# Tuning a helical minibinder against a Bradyrhizobium ferredoxin

The surface this binder covers combines an exposed phenylalanine on a strand, several acidic side chains, and loops carrying proline, leucine and histidine. It belongs to the ferredoxin subunit of a non-heme iron oxygenase from an unclassified Bradyrhizobium. The 80-residue binder meets it with its first two helices.

Target sequence: MAWQKITTRDRVSSDTPFAFTVGERNFALFQVESSYYALDNVCPHAFALMSDGFVEGDTVECPLHGALFHIPTGRCLGPPADADLRSYPVRLEDEQILVDV

Starting binder: DALAELEALYQEKKRYSKPFRKVREKYSEEFAEERYEVLRQVKEFRRAVLAGEAPAGIEEIIASLRELVREVEAIIRRAQ

Structure prediction before any mutation:
């Protein structure tokens, strides 16, 4: 794993998660209040990108079947999904968002 | 204008997401996939605008989103 410069703070909002790839792996950045979080982007239940879903507070809803996940931890909050999203460390350097993936 | 209409429709659709999730057994897998495709197109358009780009196709996106909102509302209403 290594720190990667992903994007700038102005590209990520609570209503607009930021999808990115490193190699063939899919990730998403989320903003909750003043903090940023990085999770796996593929819903563990079925192929759908979490970055296309709906964020409310600190939870994100998968856009396909509505599985809910806790953004700060990646924890699955119940059916239809039965596995967590992996979470990755995030660091801010001025306007740059870095993720350890 | 068209951007304001798109945003209003997106916020309306977002408002229905929780009640729609609760009626999951009332719609087909094919509808779930069609809904996701429309939402993906909307999210991609909105990201491009956030990035300062001038993406094309807003009228088709509005039409698709408007139809989606009508269908979602109808499903929720029938489930009540």
């Amino acid at each position: 794993m290594a720190w990667q410069k992903i994007t700038t703070r102005d590209r990520v909002s609570s209503d607009t998660p930021f999808a990115f790839t490193v190699g063939e792996r899919n990730f998403a950045l989320f903003q909750v209040e003043s903090s940023y979080y990085a999770l796996d982007n593929v819903c563990p239940h079925a192929f759908a990108l979490m970055s296309d879903g709906f964020v409310e507070g600190d939870t994100v809803e998968c856009p396909l079947h509505g599985a809910l996940f806790h953004i700060p931890t990646g924890r699955c909050l119940g059916p239809p999904a039965d596995a967590d999203l992996r979470s990755y460390p995030v660091r801010l350097e001025d306007e740059q968002i870095l993720v350890d993936v | 204008d068209a951007l304001a209409e798109l945003e209003a429709l997106y916020q309306e659709k977002k408002r229905y997401s929780k009640p729609f999730r609760k009626v999951r057994e009332k719609y087909s897998e094919e509808f779930a996939e069609e809904r996701y495709e429309v939402l993906r197109q909307v999210k991609e358009f909105r990201r491009a605008v956030l990035a300062g780009e001038a993406p094309a196709g807003i009228e088709e996106i509005i039409a698709s989103l408007r139809e989606l909102v009508r269908e979602v509302e109808a499903i929720i209403r029938r489930a009540q």

All structures and binding effects here come from a computer model, not from measurements.

## Helix 2 and its neighbours

The first variant puts glutamine in place of binder Lys43, which rests against target Asp52 and hydrogen-bonds to the backbone of Asp15 and Gly53. Compared with the starting design, it ranks far lower for predicted binding. The model finds no reliable placement for it, perhaps because a shorter, neutral amide serves those backbone groups poorly.

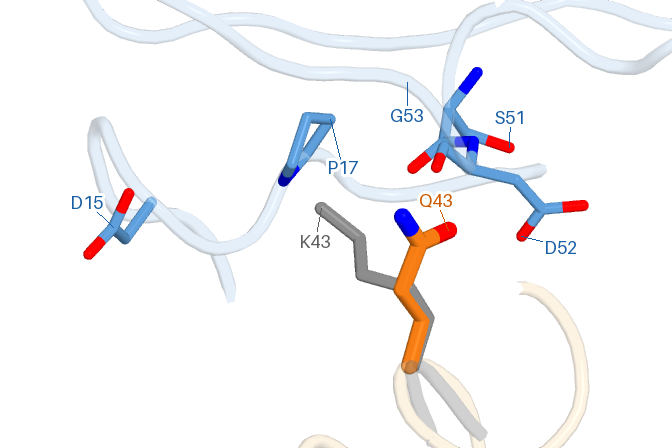
Glutamine (orange) in place of Lys43 (gray), overlaid on the earlier pose, with target Asp15, Asp52 and Gly53 in blue. Dashes in these pictures mark polar contacts in a single prediction; the text follows the consensus of the predictions, so the two can differ.

Next comes isoleucine in place of Val69, a helix 3 residue with no lasting target contact. This seems to enhance predicted affinity, and it becomes the best design so far. Ile69 also stays off the target, but binder Arg35 gains a salt bridge to target Glu61, so the effect may come through packing within the binder.

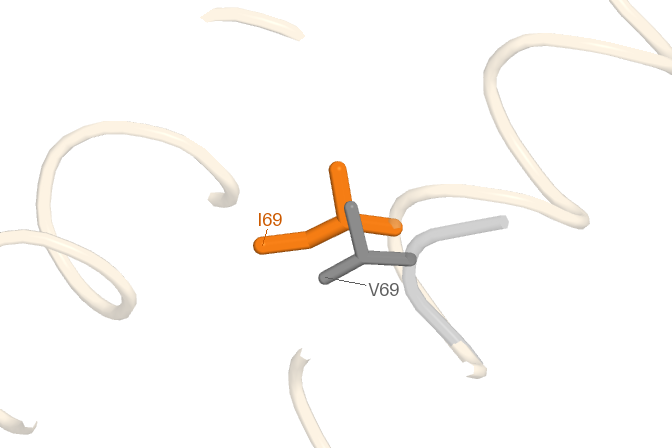
Isoleucine in place of Val69, with no target residue near enough to show.

A combined variant has threonine in place of Arg21, leucine in place of Glu33, phenylalanine in place of Arg35 and tyrosine in place of Arg40. Arg21 and Arg35 pair with target Glu61, while Glu33 grazes target Leu64 and Arg40 lies against target Asp52. The model expects binding to fall sharply, and gives no dependable complex. Stripping arginines from an acidic surface is a plausible cause, though no substitution can be singled out.

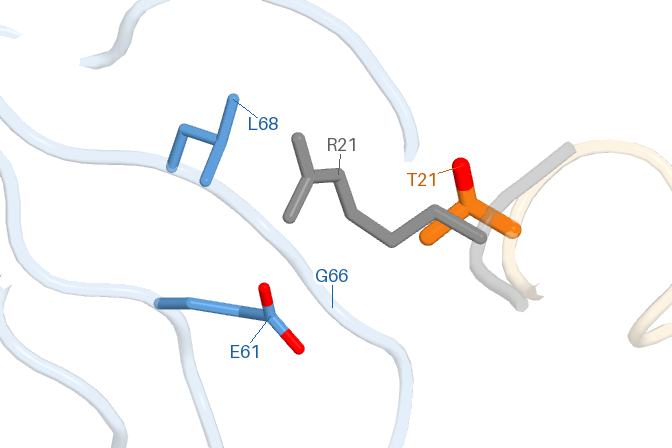
Threonine in place of Arg21, overlaid on the earlier pose beside target Glu61, Gly66 and Leu68.

Glutamine in place of Lys43 then returns on the Ile69 background, where the lysine has the same partners as before. Against the best design so far, it ranks far lower for computed binding. Again no clear pose emerges, suggesting that Ile69 cannot make up for the lysine.

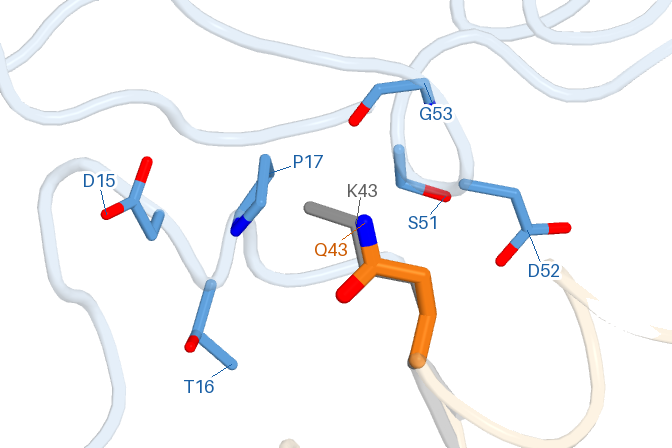
Glutamine in place of Lys43, overlaid on the Ile69 design's pose near target Asp15, Asp52 and Gly53.

## Facing the strand and the proline loops

The next variant has arginine in place of both Lys13 and Lys14, tyrosine in place of Arg24 and isoleucine in place of Leu39. Lys14 and Leu39 lean on target Phe54, which Lys13 only brushes. Lys14 also bonds to target Asp15 and the Val55 backbone, and Arg24 touches target His65. Together the substitutions seem to enhance modelled affinity, and all are carried forward.

Both new arginines form salt bridges with target Glu56, Arg13 and Ile39 sit against Phe54, and Tyr24 covers target Pro79 and Pro80. Binder Tyr27 and Ala32 also reach target His65 and Leu64 respectively, though Lys43 loses its bond to Asp15. Charge pairing and an aromatic ring against prolines could both help, but their effects cannot be separated.

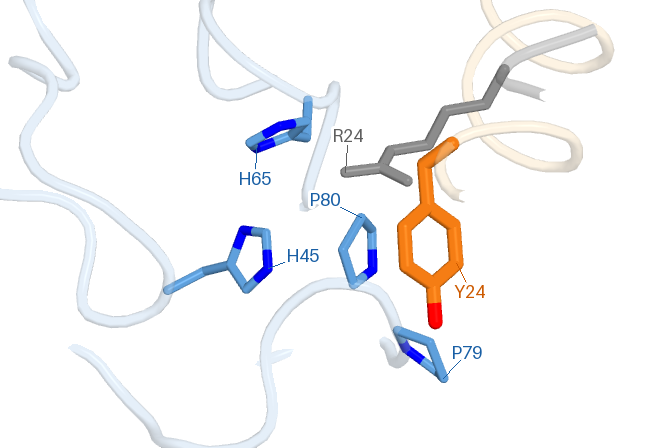
Tyrosine in place of Arg24, with target His65, Pro79 and Pro80.

Tryptophan in place of Tyr36 changes a ring that nestles among target Ala48, Asp52, Pro63 and Leu64 and hydrogen-bonds to Asp52 and the Leu49 backbone. Here the model expects binding to fall steeply. No convincing complex forms, probably because tryptophan is too bulky for the site and lacks the hydroxyl.

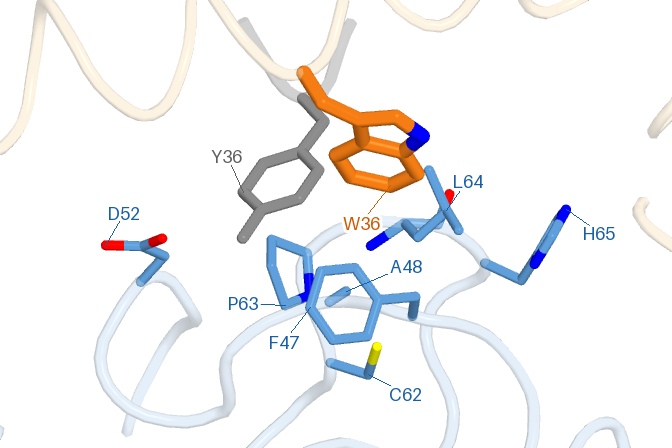
Tryptophan in place of Tyr36, overlaid on the earlier pose among target Ala48, Asp52, Pro63 and Leu64.

Proline in place of Glu25 alters a helix 1 position with no persistent target contact. This variant ranks far below the best design so far for predicted binding. The proline stays off the target too, yet distant salt bridges disappear, from binder Arg13 to target Glu56 and from binder Arg46 to target Asp15. Proline likely distorts the helix and shifts the binding face.

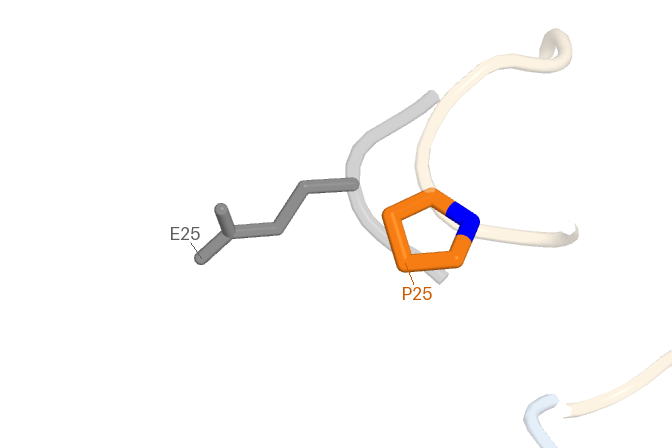
Proline in place of Glu25, with no target residue within drawing range.

Leucine in place of Glu33, which skims target Leu64, now appears alone. It seems to leave predicted affinity about the same and is not kept. Leu33 does settle against Leu64, but that hydrophobic contact apparently adds little.

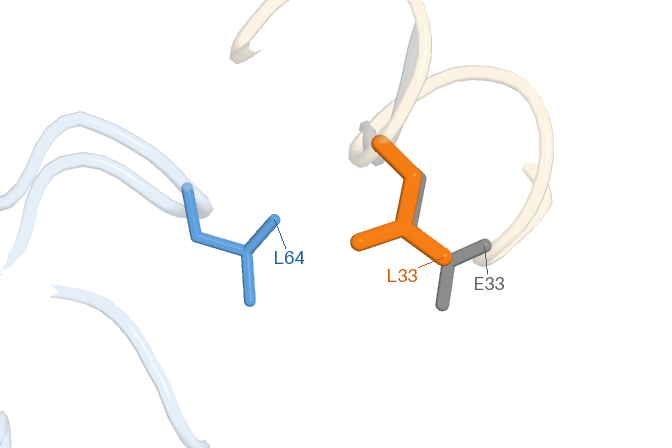
Leucine in place of Glu33, next to target Leu64.

## Around target Phe54, Asp52 and Asp15

Alanine in place of Tyr10 removes a helix 1 ring that lies against target Phe54. The model expects a large drop in binding. Alanine no longer reaches the target, and the Arg13 and Arg46 salt bridges are lost, so the ring may steady the wider interface.

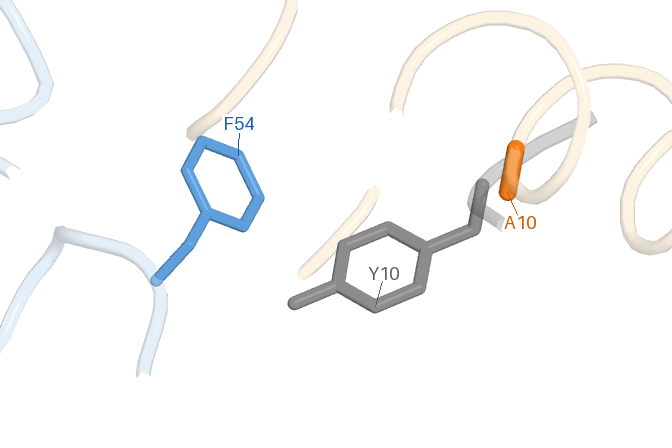
Alanine in place of Tyr10, opposite target Phe54.

Along helix 2, one variant has tyrosine in place of Arg35, tryptophan in place of both Tyr36 and Arg40, and arginine in place of Lys43. Arg35 bonds to target Glu61 and the Pro63 backbone, while the others surround target Asp52. Its computed binding ranks far below the best design so far, with no trustworthy pose. Crowding is likely, and Trp36 alone already gives a similar result, so little can be learned about the others.

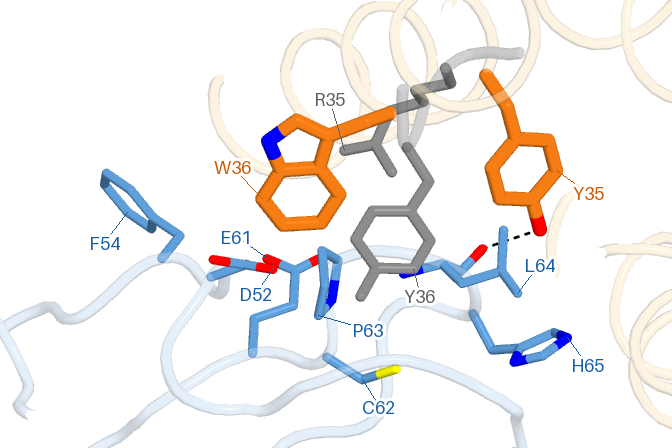
Tryptophan in place of Tyr36 and tyrosine in place of Arg35, with target Asp52, Glu61, Pro63 and Leu64.

Histidine goes in place of Lys43, which by now bonds to the backbone of target Ser51 and Gly53 while touching Asp52. This seems to diminish predicted affinity. His43 bonds to the Asp52 and Gly53 backbone, but contacts elsewhere rearrange, and binder Arg21 leaves target Pro80. As with glutamine, lysine's reach and dependable charge may be what is missing.

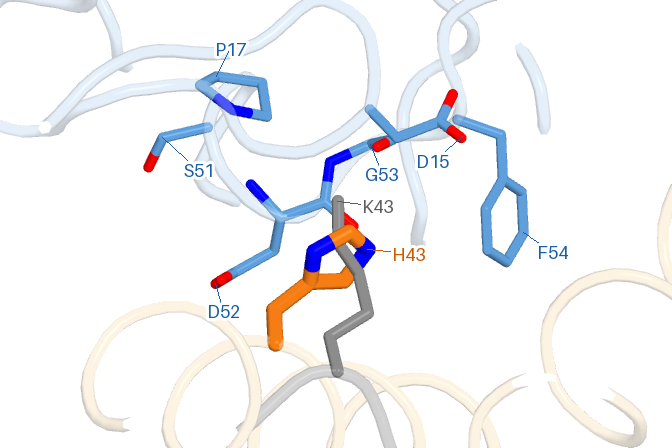
Histidine in place of Lys43, near target Ser51, Asp52 and Gly53.

Histidine in place of Arg14 replaces a salt-bridge partner of target Glu56. The model expects binding to fall a long way. His14 holds no stable target contact, and neighbouring Arg13 loses its own bridge to Glu56. A long, positive side chain probably suits this position, as the earlier lysine also reaches an acidic partner.

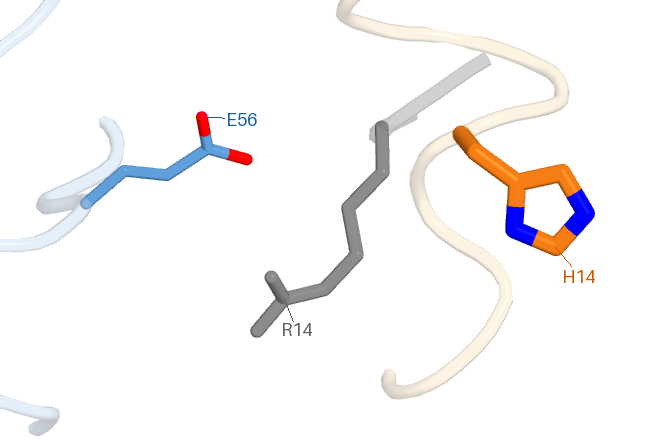
Histidine in place of Arg14, with target Glu56.

Tyrosine in place of Arg46 swaps out the helix 2 residue paired with target Asp15. Measured against the best design so far only by prediction, it ranks far lower for binding. Tyr46 merely brushes target Thr16, and the lost charge pair apparently outweighs contacts gained elsewhere.

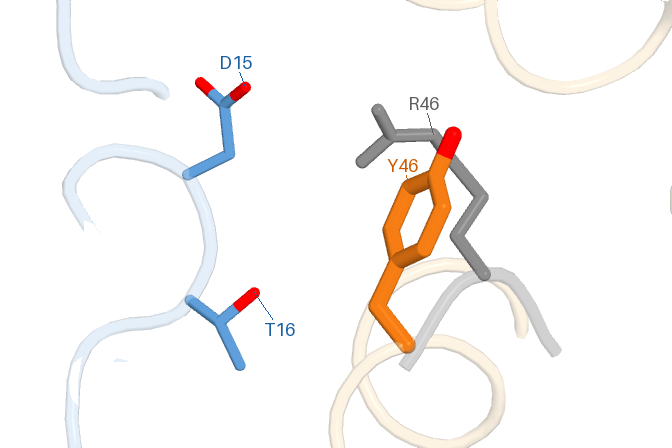
Tyrosine in place of Arg46, beside target Asp15 and Thr16.

## Helix 1 and the start of helix 2

Another variant has tryptophan in place of Tyr10, leucine in place of Arg13, asparagine in place of Arg21 and glutamate in place of Leu50. Tyr10 and Arg13 touch target Phe54, with Arg13 also bridging to Glu56. Arg21 pairs with target Glu61 and spans Gly66, Leu68 and Pro80, while Leu50 grazes target Thr16. The set seems to diminish modelled affinity.

Trp10 still meets Phe54 and Glu50 hydrogen-bonds to Thr16, but Leu13 loses touch with the target. Asn21 keeps only Gly66 and a hydrogen bond to Glu61. Losing the arginines may explain the decline, though neither change is tested alone.

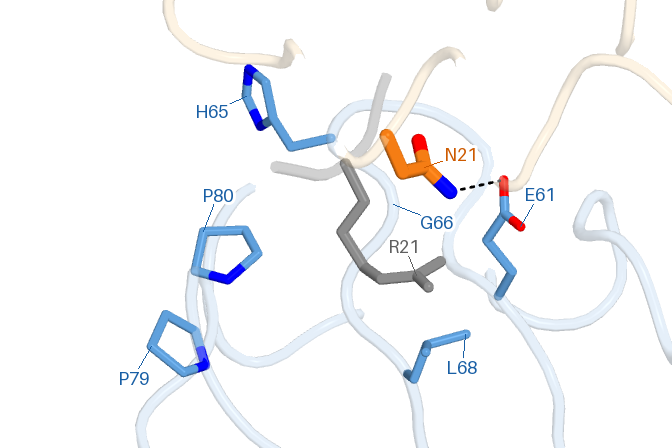
Asparagine in place of Arg21, with target Glu61, Gly66, Leu68 and Pro80.

Isoleucine in place of Glu29 changes a residue that hydrogen-bonds to target His65. The model expects binding to fall heavily and cannot place the binder with confidence. Isoleucine's side chain cannot make that bond, which may anchor this end of helix 2.

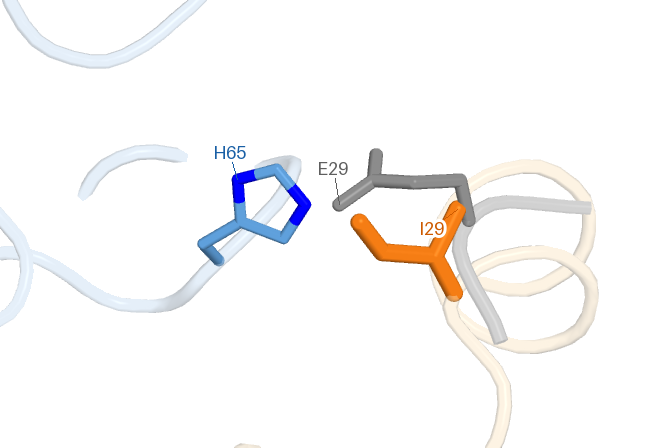
Isoleucine in place of Glu29, near target His65.

Arginine in place of Glu33 revisits the light contact with target Leu64. This variant ranks above the best design so far for predicted binding and is kept. Arg33 lies along Leu64 and hydrogen-bonds to the backbone of target Phe47. Since leucine's packing brings no clear gain, the benefit probably comes from that bond or from positive charge near an acidic surface.

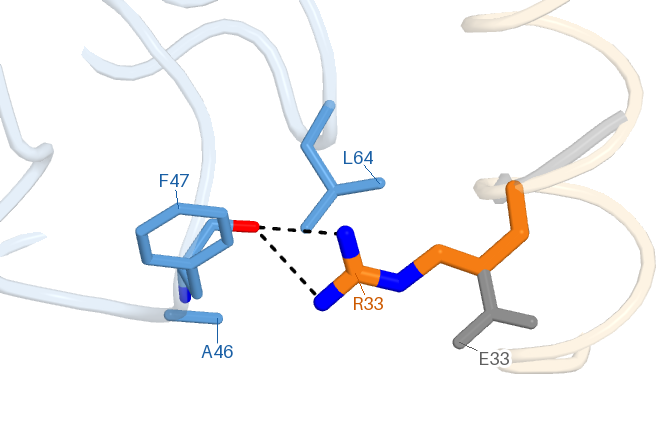
Arginine in place of Glu33, with target Ala46, Phe47 and Leu64.

## The whole interface

The Arg33 variant is the best overall, also carrying Arg13, Arg14, Tyr24, Ile39 and Ile69. It ranks far above the start for predicted binding, with a confidently modelled interface.

Final binder: DALAELEALYQERRRYSKPFRKVYEKYSEEFARERYEVIRQVKEFRRAVLAGEAPAGIEEIIASLRELIREVEAIIRRAQ

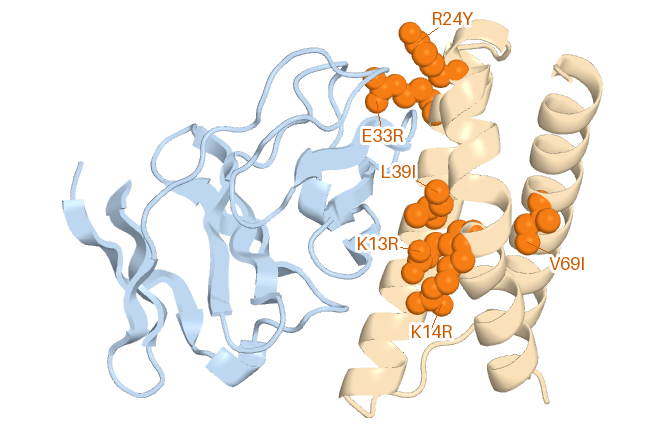
The final complex, with the target pale blue, the binder pale orange and the changed side chains as orange spheres.

The predictions favor a binder built around Tyr36 and Lys43, whose size and hydrogen bonding appear to suit the region around target Asp52. They also favor an aromatic ring at binder position 10 against target Phe54, and glutamate at 29 for target His65. Long, positive side chains are preferred at 14 and 46, facing target Glu56 and Asp15, and arginine at 33 reaches the target's Phe47 backbone. Support for binder Arg13, Arg21, Arg35, Arg40, Tyr24 and Ile39 comes only from combined substitutions, while Ile69 seems to help indirectly.

In these models, the things to avoid are replacing Lys43, enlarging Tyr36, trimming Tyr10 to alanine, trading charged contacts for neutral side chains, and putting proline into helix 1, even at a position away from the target.